# Side-chain changes in a nanobody designed against a DUF86 protein

The target was a DUF86 domain-containing protein from Pseudonocardiaceae, possibly a single domain of it.

Target sequence: MKRATPERLRDILEAANTAAQIRPSSRHEFDADLKAQLALTRLVEIIGEAANHVAPTVQQANSDVPWRAIIGMRHRITHGYFEMDLNALWQVLTVDLPEVLPRIEQILAEISAASAGHRADGRCAQEE

The site was mostly helical. It combined nonpolar target residues (P66, A69, I70, M73, V92, V95, P98, V100, P102) with acidic D64, D96 and E99 and basic R76 and R103.

Starting nanobody: QVQLVESGGGLVQAGGSLRLSCAASGAASSLLAVTWFRQAPGKEREFVAAVFWKSGAATYLPSVKGRFTISRDNAKNTVYLQMSSLKPEDTAVYYCGGRGKDWAFFGGSKRYWGQGTQVTVSS

Structure prediction before any mutation:
Amino acid sequence: MKRATPERLRDILEAANTAAQIRPSSRHEFDADLKAQLALTRLVEIIGEAANHVAPTVQQANSDVPWRAIIGMRHRITHGYFEMDLNALWQVLTVDLPEVLPRIEQILAEISAASAGHRADGRCAQEE
Amino acid sequence: QVQLVESGGGLVQAGGSLRLSCAASGAASSLLAVTWFRQAPGKEREFVAAVFWKSGAATYLPSVKGRFTISRDNAKNTVYLQMSSLKPEDTAVYYCGGRGKDWAFFGGSKRYWGQGTQVTVSS
């Protein structure tokens, strides 16, 4: 069964949180840590894959999020089977993702609230 | 096509407060998000806080969360950074950077940049 849009949004948030936990605290340490670079690149790919599966209607309704940039960011980072653009990866991890993630959280919360309110409609009673 | 001008910097004692402003002009209606960065002498520019223009969704550098608040006034095309409980480590030139609707890719996207405002926190 295909994962629904709320689960895809949670995947983005979880992978971004994991990336924040793994990322070295300085650019100098990051440049010297091939294991972190590879793990972080994979997490960026996971985020892009999850964003690609967010329903098109949700993407269109929330066009202030740069969905195409999120989906395609791995192509800015990888240039072949072993080359990574460390400047691009660092920029994505320390600026671009932090900028967009609160909006992703907001969208998930809105979808969840709409689902809860929709279910509550059928059970509203005046005696309450 | 968008111009950004920072103001509100100055000298303040540790524990004090400042409010920075980032005023947008020109095609300011095209902005989607505004981000504050800072750069201390000899250091790389670092992310401080960001806000989405329409939604008000905001994020913060962990070391400033709880002390700084970013906000916007869309009618005035202005973003504010309210800084409180300031520390000497907050000393830097503060820049605002704007992203427009042509937010085409991550990892090197163009921004509209202001010229910066100096914040100095003395002990």

Residues were numbered sequentially along each chain, not by an antibody scheme. All structures and outcomes were computed from models of the interface, not measured. Each mutant was made from, and compared with, the best design so far.

## T59I

Binder T59, in CDR2, lay against target P98 and P102. The T59I mutant was predicted to be less able to bind. I59 kept only P102, and the binder shifted, moving its F105 from target R76 to A69, I70 and M73. Replacing a hydroxyl with a bulkier nonpolar group may have disturbed the fit against the prolines. The change was dropped.

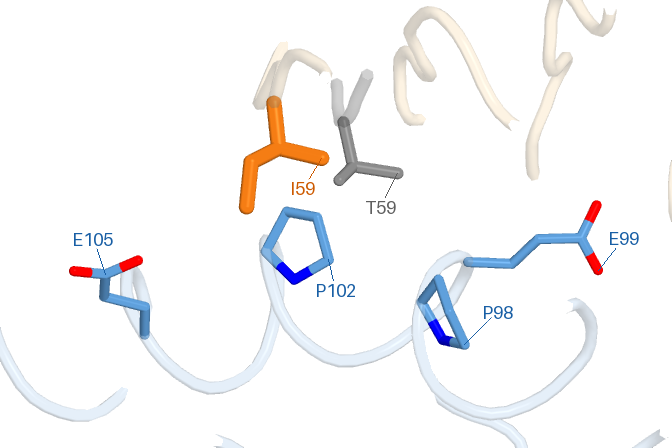
T59I near target P98 and P102, with the old side chain gray, the new one orange and target residues blue. Each close-up shows one of several predicted models, with close polar atoms joined by dashes; the description keeps to bonds found in a majority of the models.

## F52H, F105W and F106M

Binder F52 (CDR2) touched target D64, V100 and R103. In CDR3, F105 touched target R76, while F106 filled a largely nonpolar patch formed by P66, A69, I70, M73, V92, D96 and V100. With all three changed, modelled binding stayed about where it was.

H52 kept target R103 and hydrogen-bonded to the E99 backbone, W105 only grazed R76, and M106 covered part of the patch. The new hydrogen bond may have offset lost packing. None of the changes was kept.

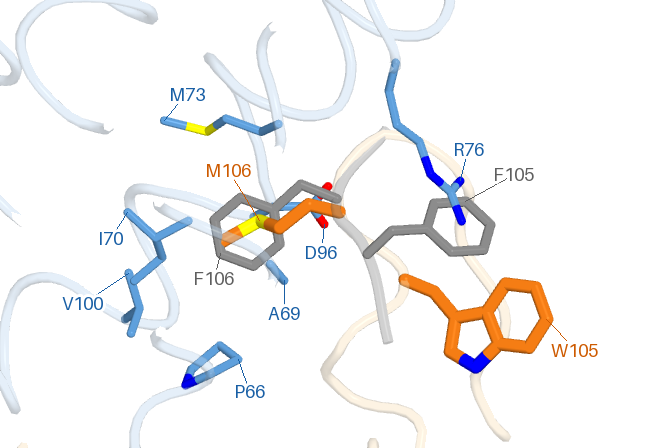
F106M and F105W near target A69, I70, M73 and R76.

## A58I, T59Y and A104Y

Binder A58 (CDR2) and A104 (CDR3) skimmed target P102 and A69, respectively, and T59 rested on P98 and P102. The expected effect on affinity was strongly detrimental. No reliable complex emerged, so contacts could not explain the loss. Three larger side chains may have crowded the interface, and the set was discarded.

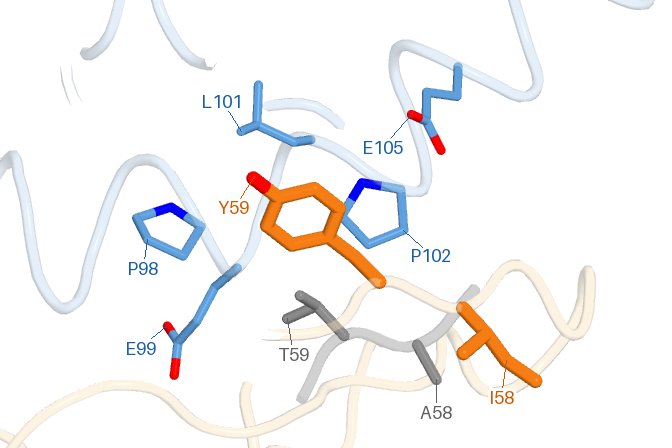
T59Y and A58I near target P98 and P102.

## F52N and R111F

Binder F52 contacted target D64, V100 and R103, and binder R111 (CDR3) formed a salt bridge with target E99. This mutant was predicted to be far less able to bind and could not be placed with confidence. Losing aromatic packing and a charge pair together was a plausible cause, though their shares were unknown. Neither change was retained.

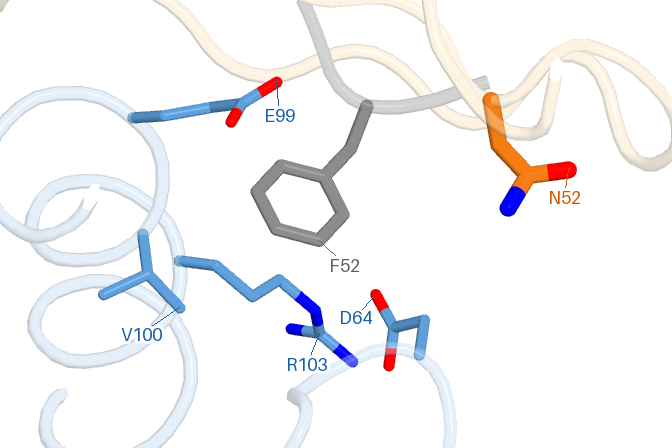
F52N near target D64, V100 and R103.

## A57F, R99E and F105T

Binder A57 (CDR2) touched target P102 and R103, binder R99 (CDR3) formed salt bridges with target D96 and E99, and binder F105 touched target R76. Computed binding became much worse, and the binding position was uncertain. A carboxylate facing two target acids would probably be repelled, but the other changes could also have contributed. The set was rejected.

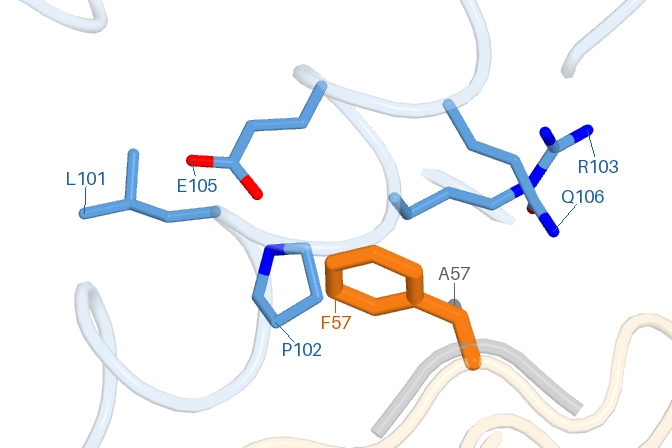
A57F laid onto the earlier design's pose, near target P102, R103 and Q106.

## F52E

Here binder F52, lying on target D64, V100 and R103, was changed alone. The predicted effect on affinity was strongly detrimental, with no dependable model of the complex. Glutamate might have paired with target R103, but it probably sat too near acidic D64 and E99, and it lacked the ring's packing surface. F52 stayed.

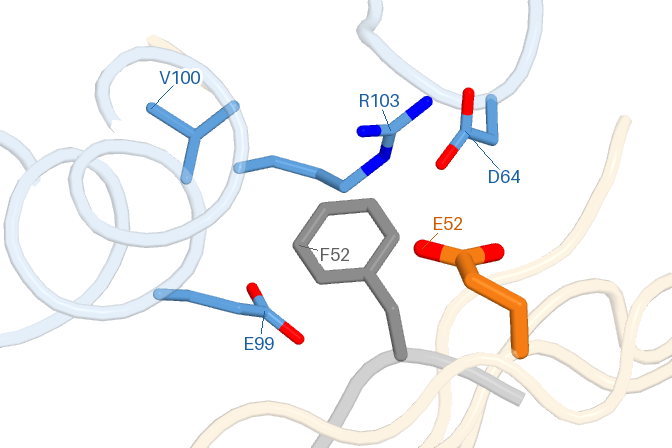
F52E near target D64, E99, V100 and R103.

## F52K

The same binder ring, against target D64, V100 and R103, was next replaced by a positive side chain. The F52K mutant was predicted to be far less able to bind and likewise had no trustworthy placement. With both acidic and basic target residues around nonpolar V100, this spot seemed to suit neither charge. Lysine was not kept.

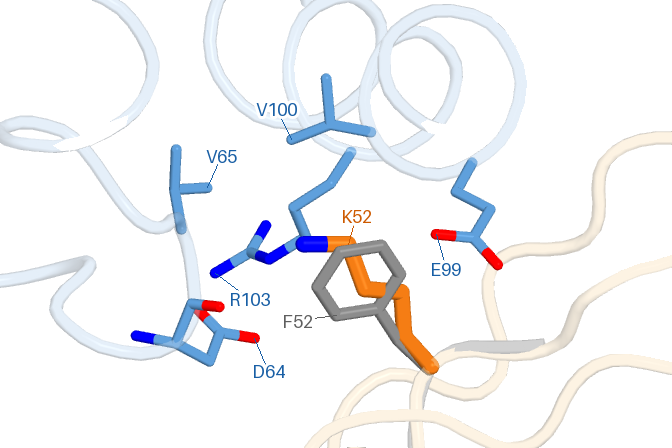
F52K laid onto the earlier design's pose, near target D64, V100 and R103.

## T59L, W103H and R111G

Binder T59 touched target P98 and P102, binder W103 (CDR3) lay on target P66, and binder R111 paired with target E99. Modelled binding fell sharply, and no convincing complex remained to show why. The mutant had altered the residue beside the prolines, shrunk a ring and removed a charge, any of which could have mattered. It was set aside.

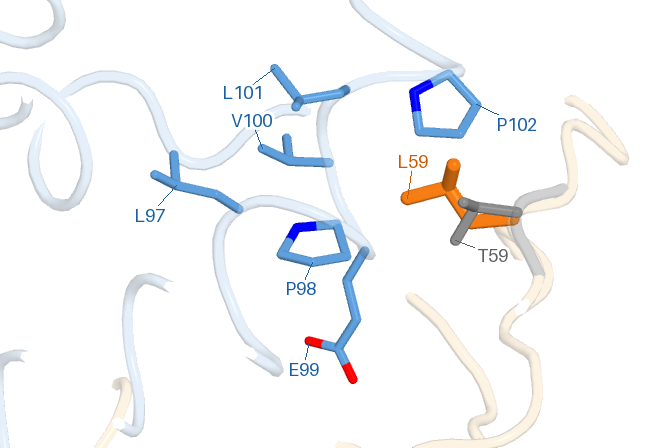
T59L laid onto the earlier design's pose, near target P98 and P102.

## R99S and R111Y

Both binder arginines formed salt bridges with target E99, and R99 also reached D96. The expected effect of replacing them was detrimental. Binder S99 and Y111 each hydrogen-bonded to target E99, and Y111 also lay against it and V95. Neutral hydrogen bonds apparently did not make up for charge pairing at this acidic stretch, so the arginines remained.

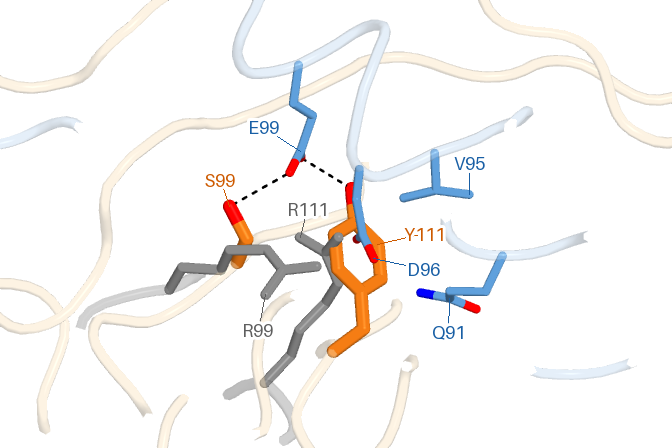
R111Y and R99S near target V95, D96 and E99.

## F106G and S109E

Binder F106 occupied the patch around target A69, I70, M73 and V92, whereas S109, also in CDR3, had no lasting target contact. The double mutant was predicted to be better able to bind.

G106 made a backbone hydrogen bond to target D96, as binder G107 had previously done. Binder F105 left target R76 for P66 and A69, and binder W103 gained target V100. Glycine may have let the loop settle with neighbouring rings in the vacated space. E109 made no steady contact, but its contribution could not be separated. Both changes were carried forward.

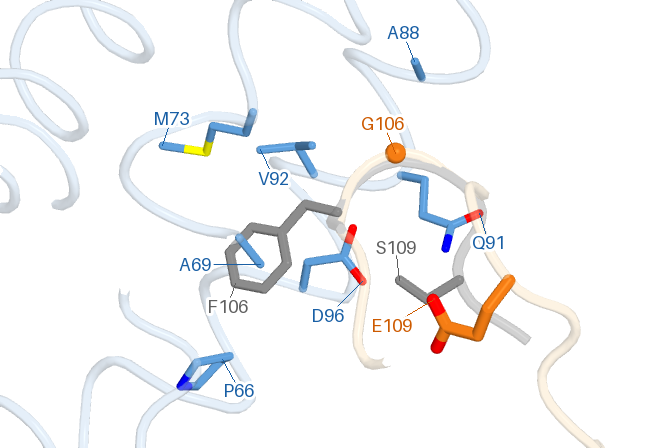
F106G and S109E near target A69, M73, V92 and D96.

## F52N

In the new best design so far, binder F52 touched target D64 and R103. With asparagine there, computed binding stayed about level. N52 hydrogen-bonded to target D64, while binder A50, S55 and A57 gained packing on target E99, R103 and P102, respectively, perhaps compensating for the ring. This cast suspicion on R111F in the earlier pairing, although CDR3 had since changed. F52N was not adopted.

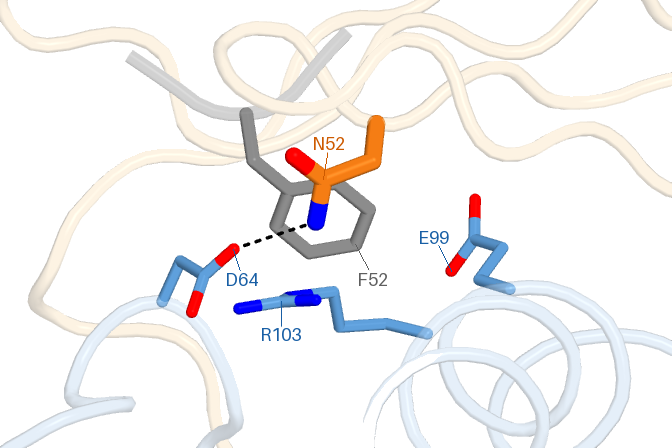
F52N near target D64, E99 and R103.

## F52W

Binder F52, still against target D64 and R103, was enlarged to tryptophan. The predicted effect on affinity was beneficial. W52 kept both contacts, reached target V100 and hydrogen-bonded to the E99 backbone. Binder L32 and A57 gained contacts with target D64 and P102, and binder S55 hydrogen-bonded to target Q106. The indole probably suited the spot by offering broad packing and a hydrogen-bond donor without a charge. F52W was carried forward.

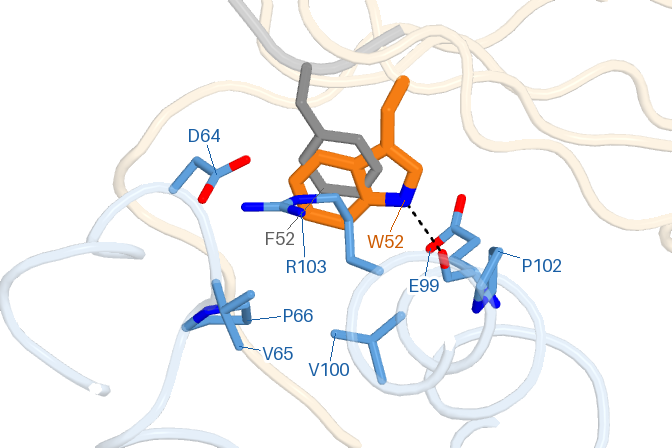
F52W near target D64, E99, V100 and R103.

## W52E, W103F and G106F

Binder W52 held the contacts just described, binder W103 touched target P66 and E99, and the G106 backbone hydrogen-bonded to target R76 and D96. This mutant was predicted to be much less able to bind.

The binder shifted. Its F106 re-entered the nonpolar patch, but F103 hardly reached target A69, and E52 sat close to the like charge of target D64. That repulsion was consistent with the earlier F52E result, though it need not have been the sole cause. The set was dropped.

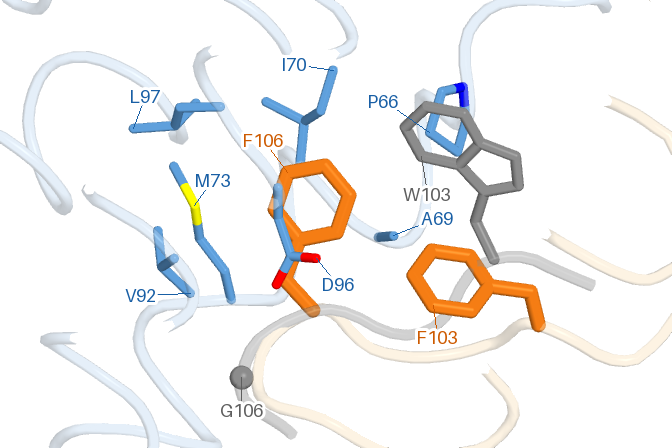
G106F and W103F near target P66, A69, I70 and M73.

## G106F

Binder G106, whose backbone bonded to target R76 and D96, was then changed alone. Modelled binding got worse. F106 lay against target M73, R76, I77, A88 and V92 and kept the hydrogen bond to D96, but lost the one to R76. The added packing apparently mattered less than the backbone arrangement that glycine allowed. G106 was retained.

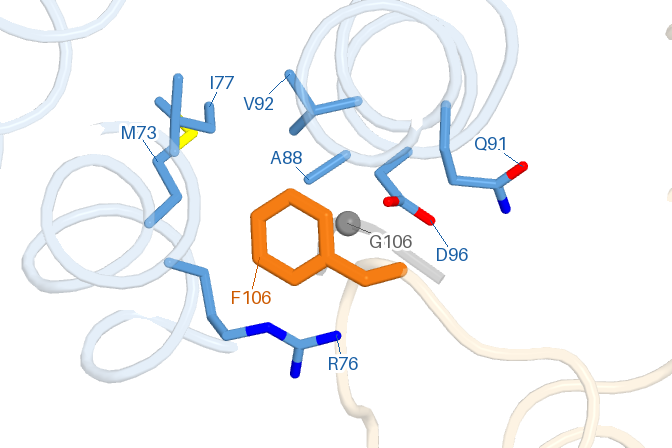
G106F near target M73, R76, I77, A88 and V92.

## S55A, A58T and G108F

In CDR2, binder S55 hydrogen-bonded to target Q106 and A58 grazed P102. Binder G108, in CDR3, had no consistent contact. The expected effect on affinity was beneficial.

A55 touched target R103 and bonded to Q106 through its backbone, while T58 still only brushed P102. F108 settled on target Q91, and binder E109 formed a salt bridge with target R76. These additions probably extended the interface, though no single change could be credited. All three were kept.

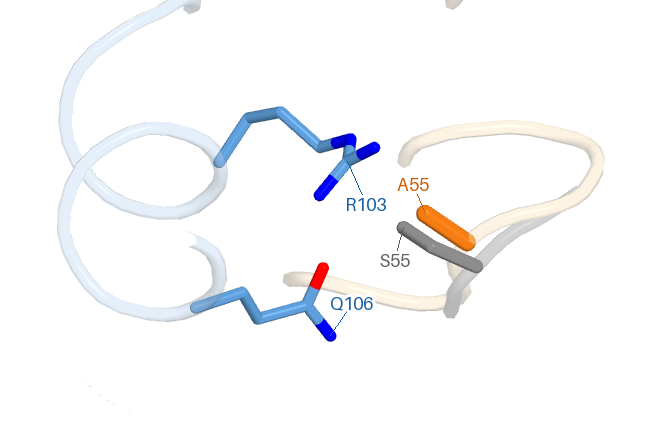
S55A near target R103 and Q106.

## The final design

The best design overall carried F52W, S55A, A58T, F106G, G108F and S109E. It was predicted to bind far better than the start, with a confidently modelled interface.

Final nanobody: QVQLVESGGGLVQAGGSLRLSCAASGAASSLLAVTWFRQAPGKEREFVAAVWWKAGATTYLPSVKGRFTISRDNAKNTVYLQMSSLKPEDTAVYYCGGRGKDWAFGGFEKRYWGQGTQVTVSS

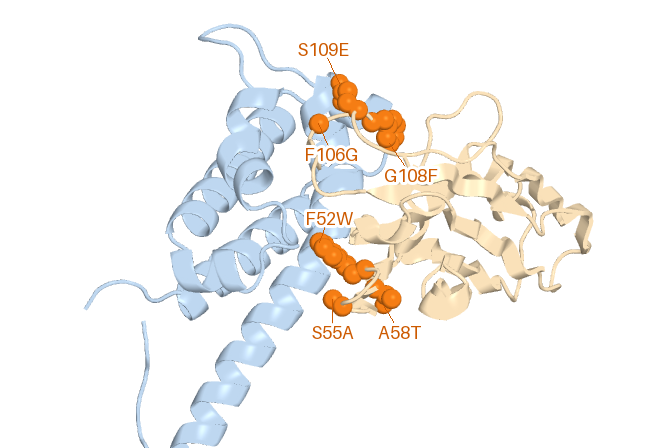
The whole final complex, with the target pale blue, the binder pale orange and side chains differing from the start as orange spheres.

## What the predictions favored for this target

The predictions favored an aromatic ring in the target patch around P66, A69, I70, M73, V92 and V100. In the final design binder F105 supplied it, flanked by W103 and by a glycine at 106 whose backbone bonded to target R76 and D96. Binder position 52 did best with tryptophan and tolerated neutral polar residues.

Target D96 and E99 appeared to need positive partners, provided by binder R99 and R111, although neither was changed alone. Binder T35 also hydrogen-bonded to target E99, and framework F37 and F47 covered V95. At the edges, the favored combination included small binder residues at 55 and 57, a ring at 108 against target Q91, and an acid at 109 facing target R76.

The predictions argued against either charge at binder position 52, larger nonpolar residues in place of T59, loss of the CDR3 arginines, and restoring phenylalanine at 106 once the loop had rearranged.